A lone glutamate stood among the aromatic and hydrophobic side chains of this site, midway along a strand of a bacterial GIY-YIG domain-containing protein. The binder set against it was a 94-residue minibinder. All structures and binding outcomes described here were computed, not measured.

Target sequence: MFYYTYIIQSQKNNSLYIGYTTNLPKRLKVHNLGLSQSTKPFIPYKLIFYEAFLNRIDAKSREIYLKSGYGRKTINKLLNKYL

Starting binder: NVEVEEEELREFEDGSVEVTQVLKVRDKEELARVEEKIRRAVREWERENGVRVLVFPLSVVLAGGPPFTLAIQARLPSVELAESFERKVREALQ

Computed backbone of the complex, before any changes:
């Protein structure tokens, strides 16, 4: 099975949220139904990027990295045309 | 059929090689199908070669709409294994 590190973007204020899941469609629905406190104020979100790993630890490590200051530079490089 | 548009092999001092393969998919249905084909191919390749792919993300950019850009990145212990991996992925996508 795949383990996902993902980035969603608020359609209200363009803010980014970085997360981890094993089920991207279900997790996006949870966010957009307002069932996650961290994302509820700025729903709806769209999925703009993800990475699929064969190893759970790698996906979790990637989530931590992307949330860091260095990870933000990586996100800007990956998505610069769209942000 | 989905073709690899860009490919890079990068050698490291320890003899390991990183494969990067870039492809485009036209819509979400093709994305789901391609993702599954890659997953199966990588697991088959690991079984056939007795080697685990230590770092493997399939990265997908959805921003900007279709077509979507996928990048496959894997680090293998040798150039021979990296070339074999690259061929396995290409074959799975045909």
């Amino acid at each position: 099975m795949f383990y996902y590190t993902y980035i969603i973007q608020s359609q209200k204020n363009n803010s980014l949220y970085i997360g981890y899941t094993t089920n991207l469609p279900k997790r996006l629905k949870v966010h957009n139904l307002g069932l996650s406190q961290s994302t509820k104020p700025f729903i709806p979100y769209k999925l703009i990027f993800y990475e699929a790993f064969l190893n759970r630890i790698d996906a979790k490590s990637r989530e931590i990295y992307l949330k860091s200051g260095y990870g933000r530079k990586t996100i800007n490089k990956l998505l610069n045309k769209y942000l | 059929n989905v073709e690899v548009e860009e490919e890079e092999l990068r050698e490291f001092e320890d003899g390991s090689v990183e494969v990067t393969q870039v492809l485009k998919v036209r819509d979400k249905e093709e994305l789901a199908r391609v993702e599954e084909k890659i997953r199966r191919a990588v697991r088959e390749w690991e079984r056939e070669n007795g080697v685990r792919v230590l770092v493997f993300p399939l990265s997908v950019v959805l921003a900007g709409g279709p077509p979507f850009t996928l990048a496959i990145q894997a680090r293998l212990p040798s150039v021979e294994l990296a070339e074999s991996f690259e061929r396995k992925v290409r074959e799975a996508l045909q």

That glutamate was the target's E51. The binder's third strand and the loop after it ran alongside, with L58, V60, L62 and A63 making backbone hydrogen bonds to target A52, Y50 and I48. The binder's first helix covered target F2, Y4, Y50 and L54. Each design was built on the template, meaning the best binder so far, initially the starting sequence.

The first design, E35→D/R43→A/F56→W, was flagged as probably far looser than the template. Binder E35 had hydrogen-bonded to target Y4 and Y50, and binder R43 to the backbone of target L54. Neither shorter replacement kept a steady contact. The tryptophan touched target L54 but lost F2, which the phenylalanine had also covered. Any of these losses could have contributed.

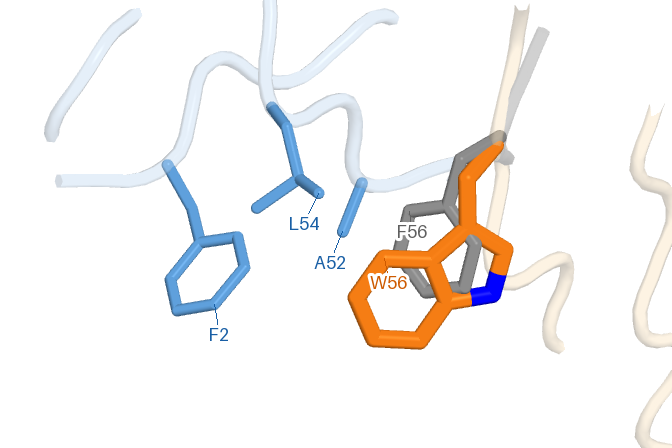
F56→W beside target F2, A52 and L54, with the old side chain gray, the new one orange and target residues blue. These views use one predicted model apiece and draw its polar contacts as dashes; the text counts only contacts that most of the models share.

After F56→K/S59→P/V61→P, predicted affinity was far lower. In the template, binder S59 and V61 both lay against target F49, and the serine hydrogen-bonded to target E51. The variant could not be placed reliably. Two prolines may have distorted the pairing strand, and lysine may have suited the hydrophobic surface of target F2 and L54 poorly.

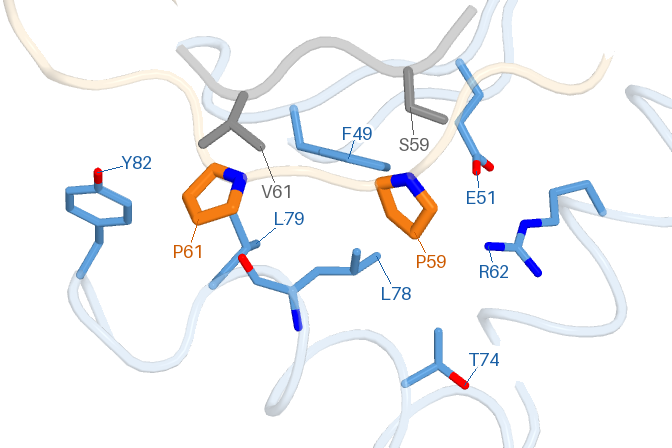
V61→P and S59→P laid onto the template's pose, near target F49, E51 and Y82.

In this model, F56→K/S59→P/V61→S appeared to leave the binder far worse at binding. Again there was no trustworthy pose. Using serine instead of proline at binder position 61, where valine had met target F49 and Y82, did not rescue the other two edits.

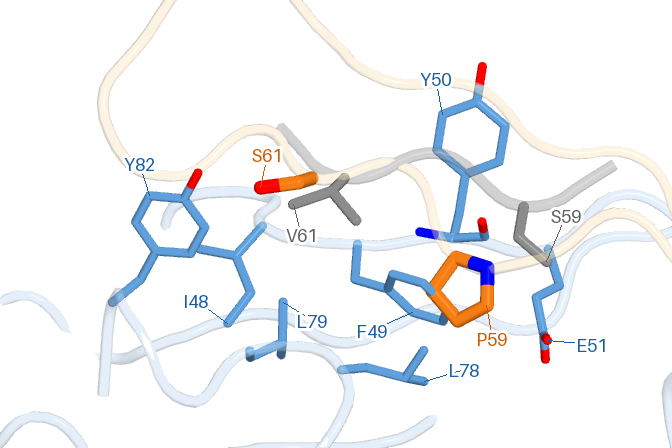
V61→S and S59→P overlaid on the template's pose, near target F49, E51 and Y82.

Against the template, S59→V likely won on binding. The binder gave up its hydrogen bond to target E51, and the valine rested against both F49 and E51 instead. Valine favors strands and offers more nonpolar surface than serine, which plausibly outweighed the lost polar contact. This design became the template.

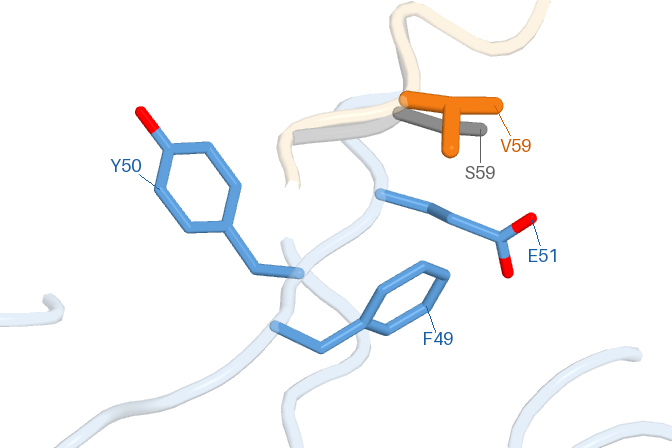
S59→V beside target F49, Y50 and E51.

The next edits were L31→Y/V42→M/L58→E, and the predicted hold on the target was far looser. Binder L31 had touched target Y50, V42 had touched target L54, and L58 had leaned on target F2 while pairing with A52. No dependable pose emerged. A charge amid this hydrophobic packing was one possible cause, and crowding by the larger helix residues was another.

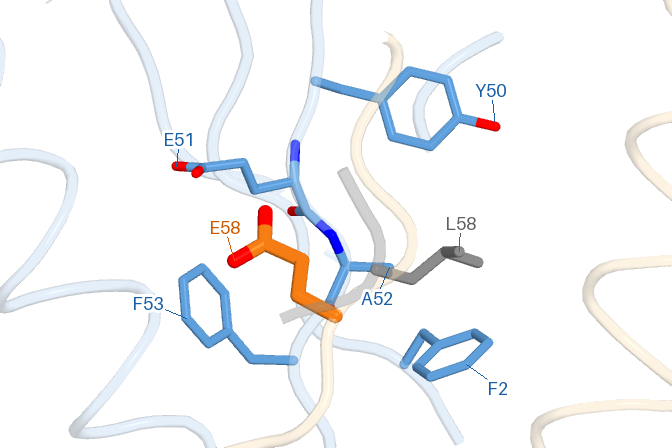
L58→E laid onto the template's pose, among target F2, Y50 and A52.

F56→I left the design a much weaker binder in the prediction. Binder F56 had spanned target F2 and L54, and with isoleucine the complex could no longer be modelled confidently. Because this edit stood alone, it suggested that hydrophobicity was not enough here and that the ring's shape and reach mattered.

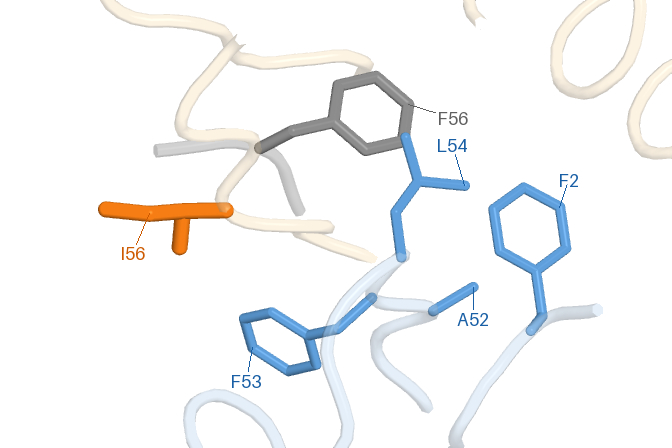
F56→I overlaid on the template's pose, near target F2, F53 and L54.

A74→G was flagged as probably looser than the template. This position on the binder's fourth strand had no steady target contact before or after, so the interface did not explain the result. Glycine may have made the binder's own sheet less stable.

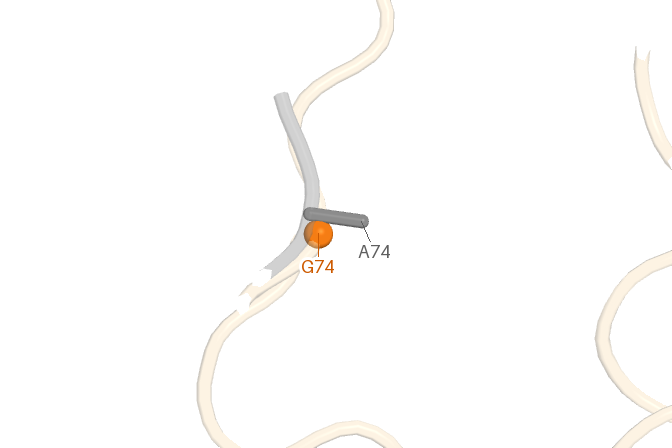
A74→G, with no target residue close enough to be drawn.

After G64→V, the computed affinity was far lower. The binder's loop glycine had only grazed target Y82, whereas valine packed against it, so an added contact accompanied a worse outcome. Perhaps the loop needed a backbone shape that glycine adopts easily and a branched residue resists.

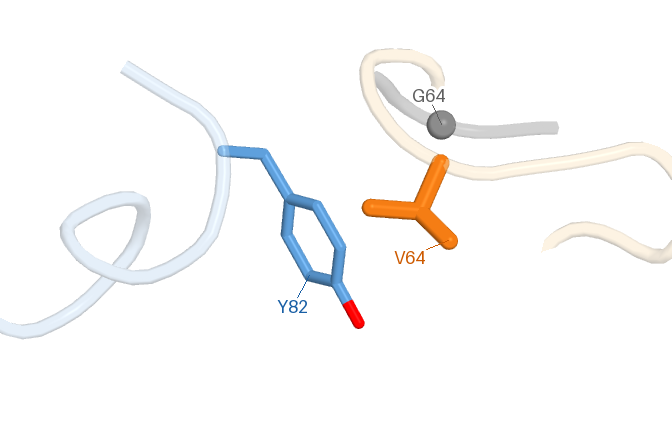
G64→V beside target Y82.

In this model, E35→L/F56→W/V59→R appeared to make the binder worse at binding. Leucine kept contact with target Y50 but lost the glutamate's hydrogen bonds to Y4 and Y50. Tryptophan retained target F2 and L54, adding F53 and a hydrogen bond to the A52 backbone. Arginine formed a salt bridge with target E51 but also approached the target's R62. That repulsion and the missing tyrosine bonds may have outweighed the gains.

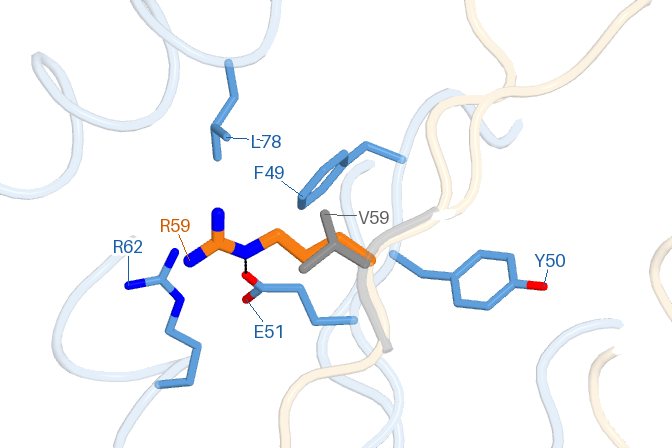
V59→R near target F49, E51 and R62.

Against the template, F56→K/A63→N/Q73→D likely lost on binding by a wide margin. Binder A63 had sat against target I48 and Y82, while binder Q73 had no lasting contact. The variant's placement was too uncertain to read. Removing the binder's F56 ring was a reasonable suspect, given the isoleucine result, but the other edits could not be cleared.

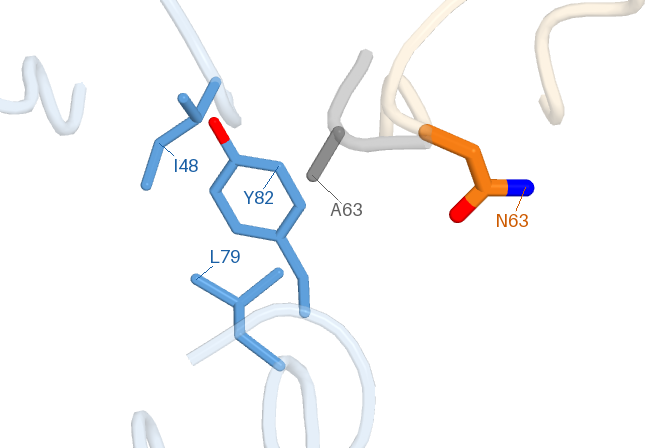
A63→N laid onto the template's pose, near target I48, L79 and Y82.

With R10→E/P57→V/Q73→K, the predicted hold on the target became far tighter. Binder P57 had touched only target F53, while valine reached both E51 and F53. Binder positions 10 and 73, on the first and fourth strands, made no steady target contact in either form. Replacing proline may have regularized the pairing strand as well as extending its packing, although the charge edits could also have helped. All three were carried into the new template.

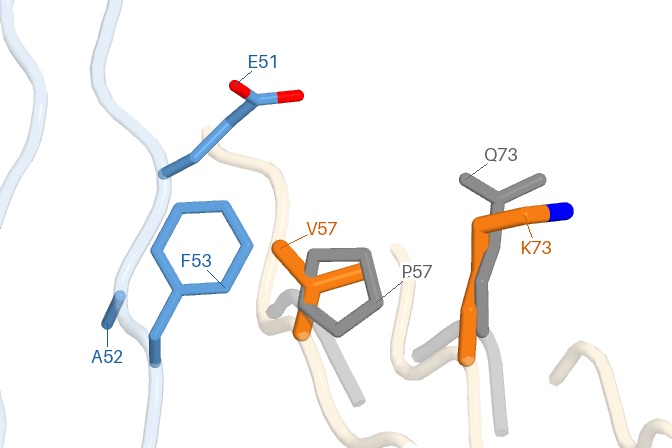
P57→V and Q73→K, shown with target E51, A52 and F53.

V55→S/V57→P/V59→S left a binder expected to be much weaker. Two edits restored starting residues: proline touched target F53 but not E51, and serine 59 traded packing on E51 for a hydrogen bond. Binder position 55 stayed off the target. Elsewhere, binder V42 lost target L54, though binder R43 and A63 gained contacts. The result fitted a preference for valines along this strand without isolating any one.

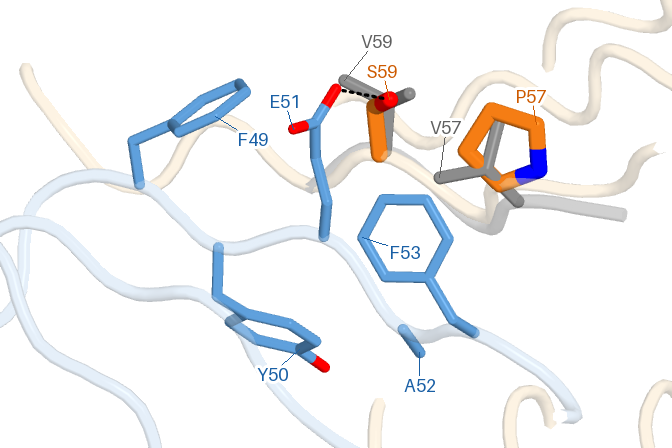
V59→S and V57→P opposite target F49, E51 and F53.

E35→K/R43→I/V57→I was flagged as probably far looser than the template. Binder E35 had lain against target F2 and hydrogen-bonded to Y4, while binder R43 touched target L54 and binder V57 met target E51 and F53. No reliable pose showed what replaced these contacts. Reversing the charge at position 35 was a plausible cause, since lysine cannot accept a tyrosine's hydrogen bond as glutamate can.

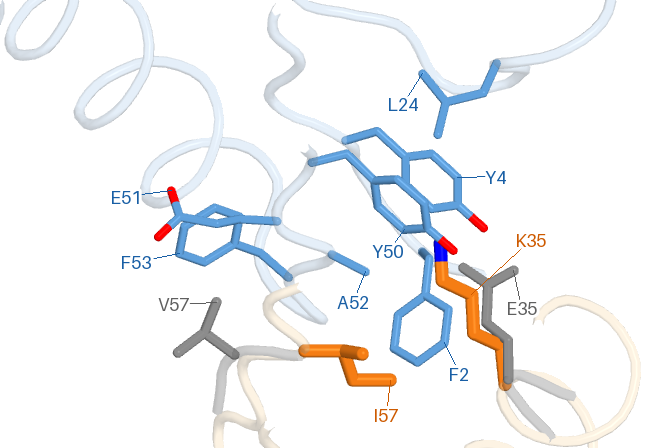
E35→K and V57→I overlaid on the template's pose, near target F2, Y4, E51 and F53.

After V61→A, modelled affinity was lower. The valine had contacted target F49, and alanine touched F49, Y82 and L83. Other contacts shifted too: binder V59 gained target Y82 and A63 gained target I48, but binder L31 lost target Y50, and E35 exchanged packing on target F2 and Y4 for Y50. The smaller residue may have let the binder tilt toward the target's helix at the expense of its fit elsewhere.

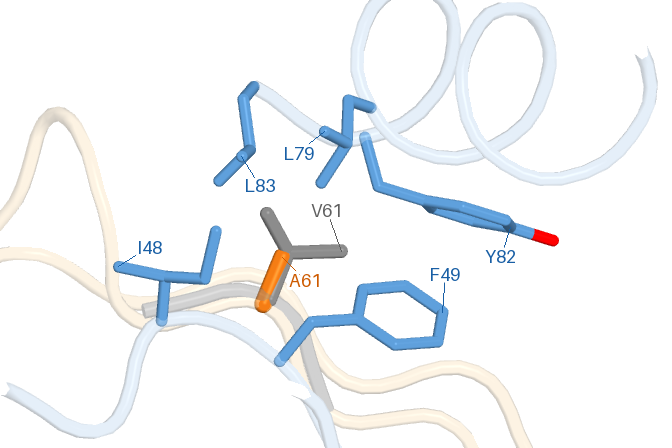
V61→A among target F49, Y82 and L83.

In this model, E35→W/V57→I/L62→I appeared to leave the binder far worse at binding. Tryptophan still hydrogen-bonded to target Y4, and isoleucine 57 kept the valine's partners. Isoleucine 62 held the backbone bond to target I48 but lost F49. Binder L31, R39 and V42 also lost target Y50, M1 and L54, respectively, suggesting that the bulky tryptophan had displaced the helix.

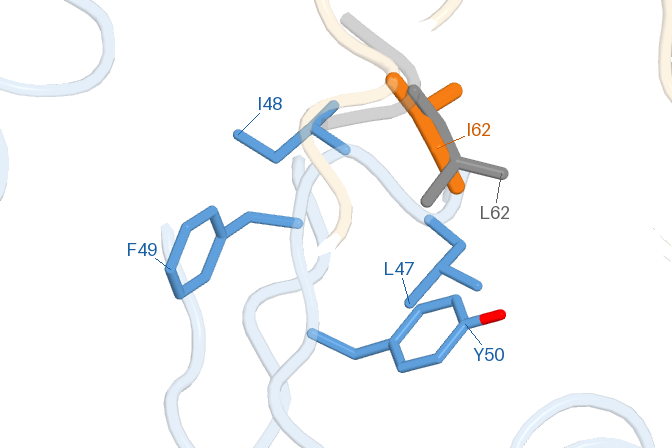
L62→I beside target L47, I48, F49 and Y50.

Against the template, E35→Y/R39→M/F56→W likely lost heavily on binding. The tyrosine only brushed the target and lacked the glutamate's bond to target Y4. Methionine touched target F2 and L54 where arginine had touched M1 and F2, and tryptophan lost target F2. Binder L31 and V42 again lost their contacts, as might happen if larger rings kept the helix from seating.

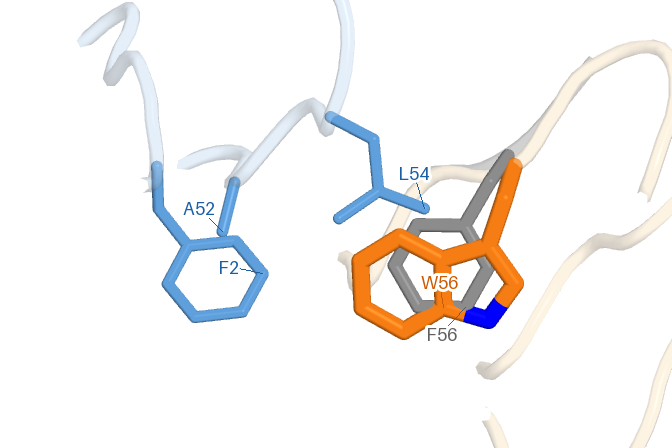
F56→W near target F2, A52 and L54.

The edits V61→P/A63→S/A71→G gave a looser predicted hold on the target. Proline kept target F49 and added Y82. Serine preserved the backbone bond to target I48 but touched L83 instead of Y82, and binder position 71 remained without a steady contact. These exchanges did not clearly explain the loss, and proline or glycine may have weakened the binder's sheet.

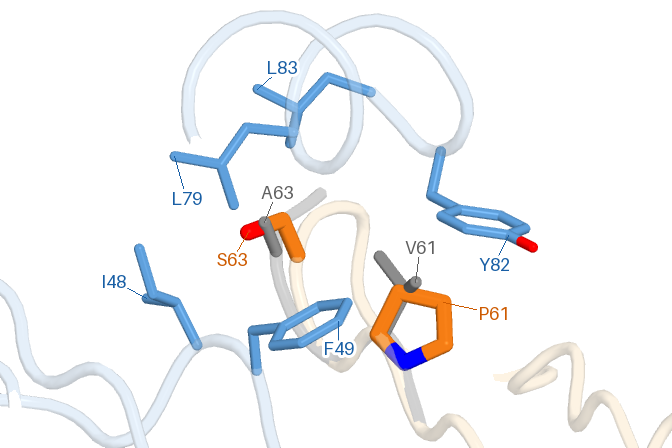
A63→S and V61→P near target I48, F49, Y82 and L83.

The best design overall carried R10→E/P57→V/S59→V/Q73→K. It was predicted to bind far better than the starting binder, and its interface was modelled with confidence.

Final binder: NVEVEEEELEEFEDGSVEVTQVLKVRDKEELARVEEKIRRAVREWERENGVRVLVFVLVVVLAGGPPFTLAIKARLPSVELAESFERKVREALQ

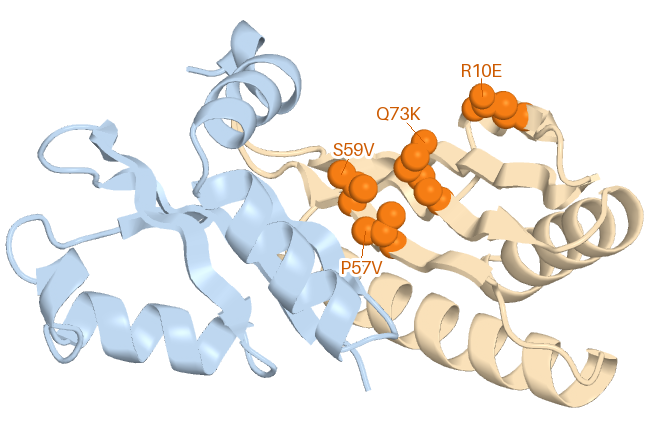
The final complex, with the target pale blue, the binder pale orange and side chains that differ from the start as orange spheres.

The predictions favored a binder that paired with the target's strand from I48 to A52, through the backbones of binder L58, V60, L62 and A63. Along that edge they favored valines at binder positions 57, 59 and 61, covering target F53, E51 and F49. Single edits supported 59 and 61, whereas 57 changed only alongside others. Despite its charge, target E51 was best served by nonpolar packing among the designs tried. Phenylalanine at binder position 56 suited target F2 and L54. On the binder's helix, E35 supplied a hydrogen bond to target Y4, with L31, R39, V42 and R43 packing along the same face. Every design that replaced E35 fared worse, though each carried other edits.

The predictions disfavored isoleucine at binder position 56, alanine at 61, valine in place of the loop's G64, and glycine at 74, even though it lay away from the target. On the weaker evidence of combined edits, they also argued against prolines in the pairing strand, charges at 56, 58 or 59, and bulkier rings at 35 or 56. Extra contacts alone were a poor guide to predicted binding.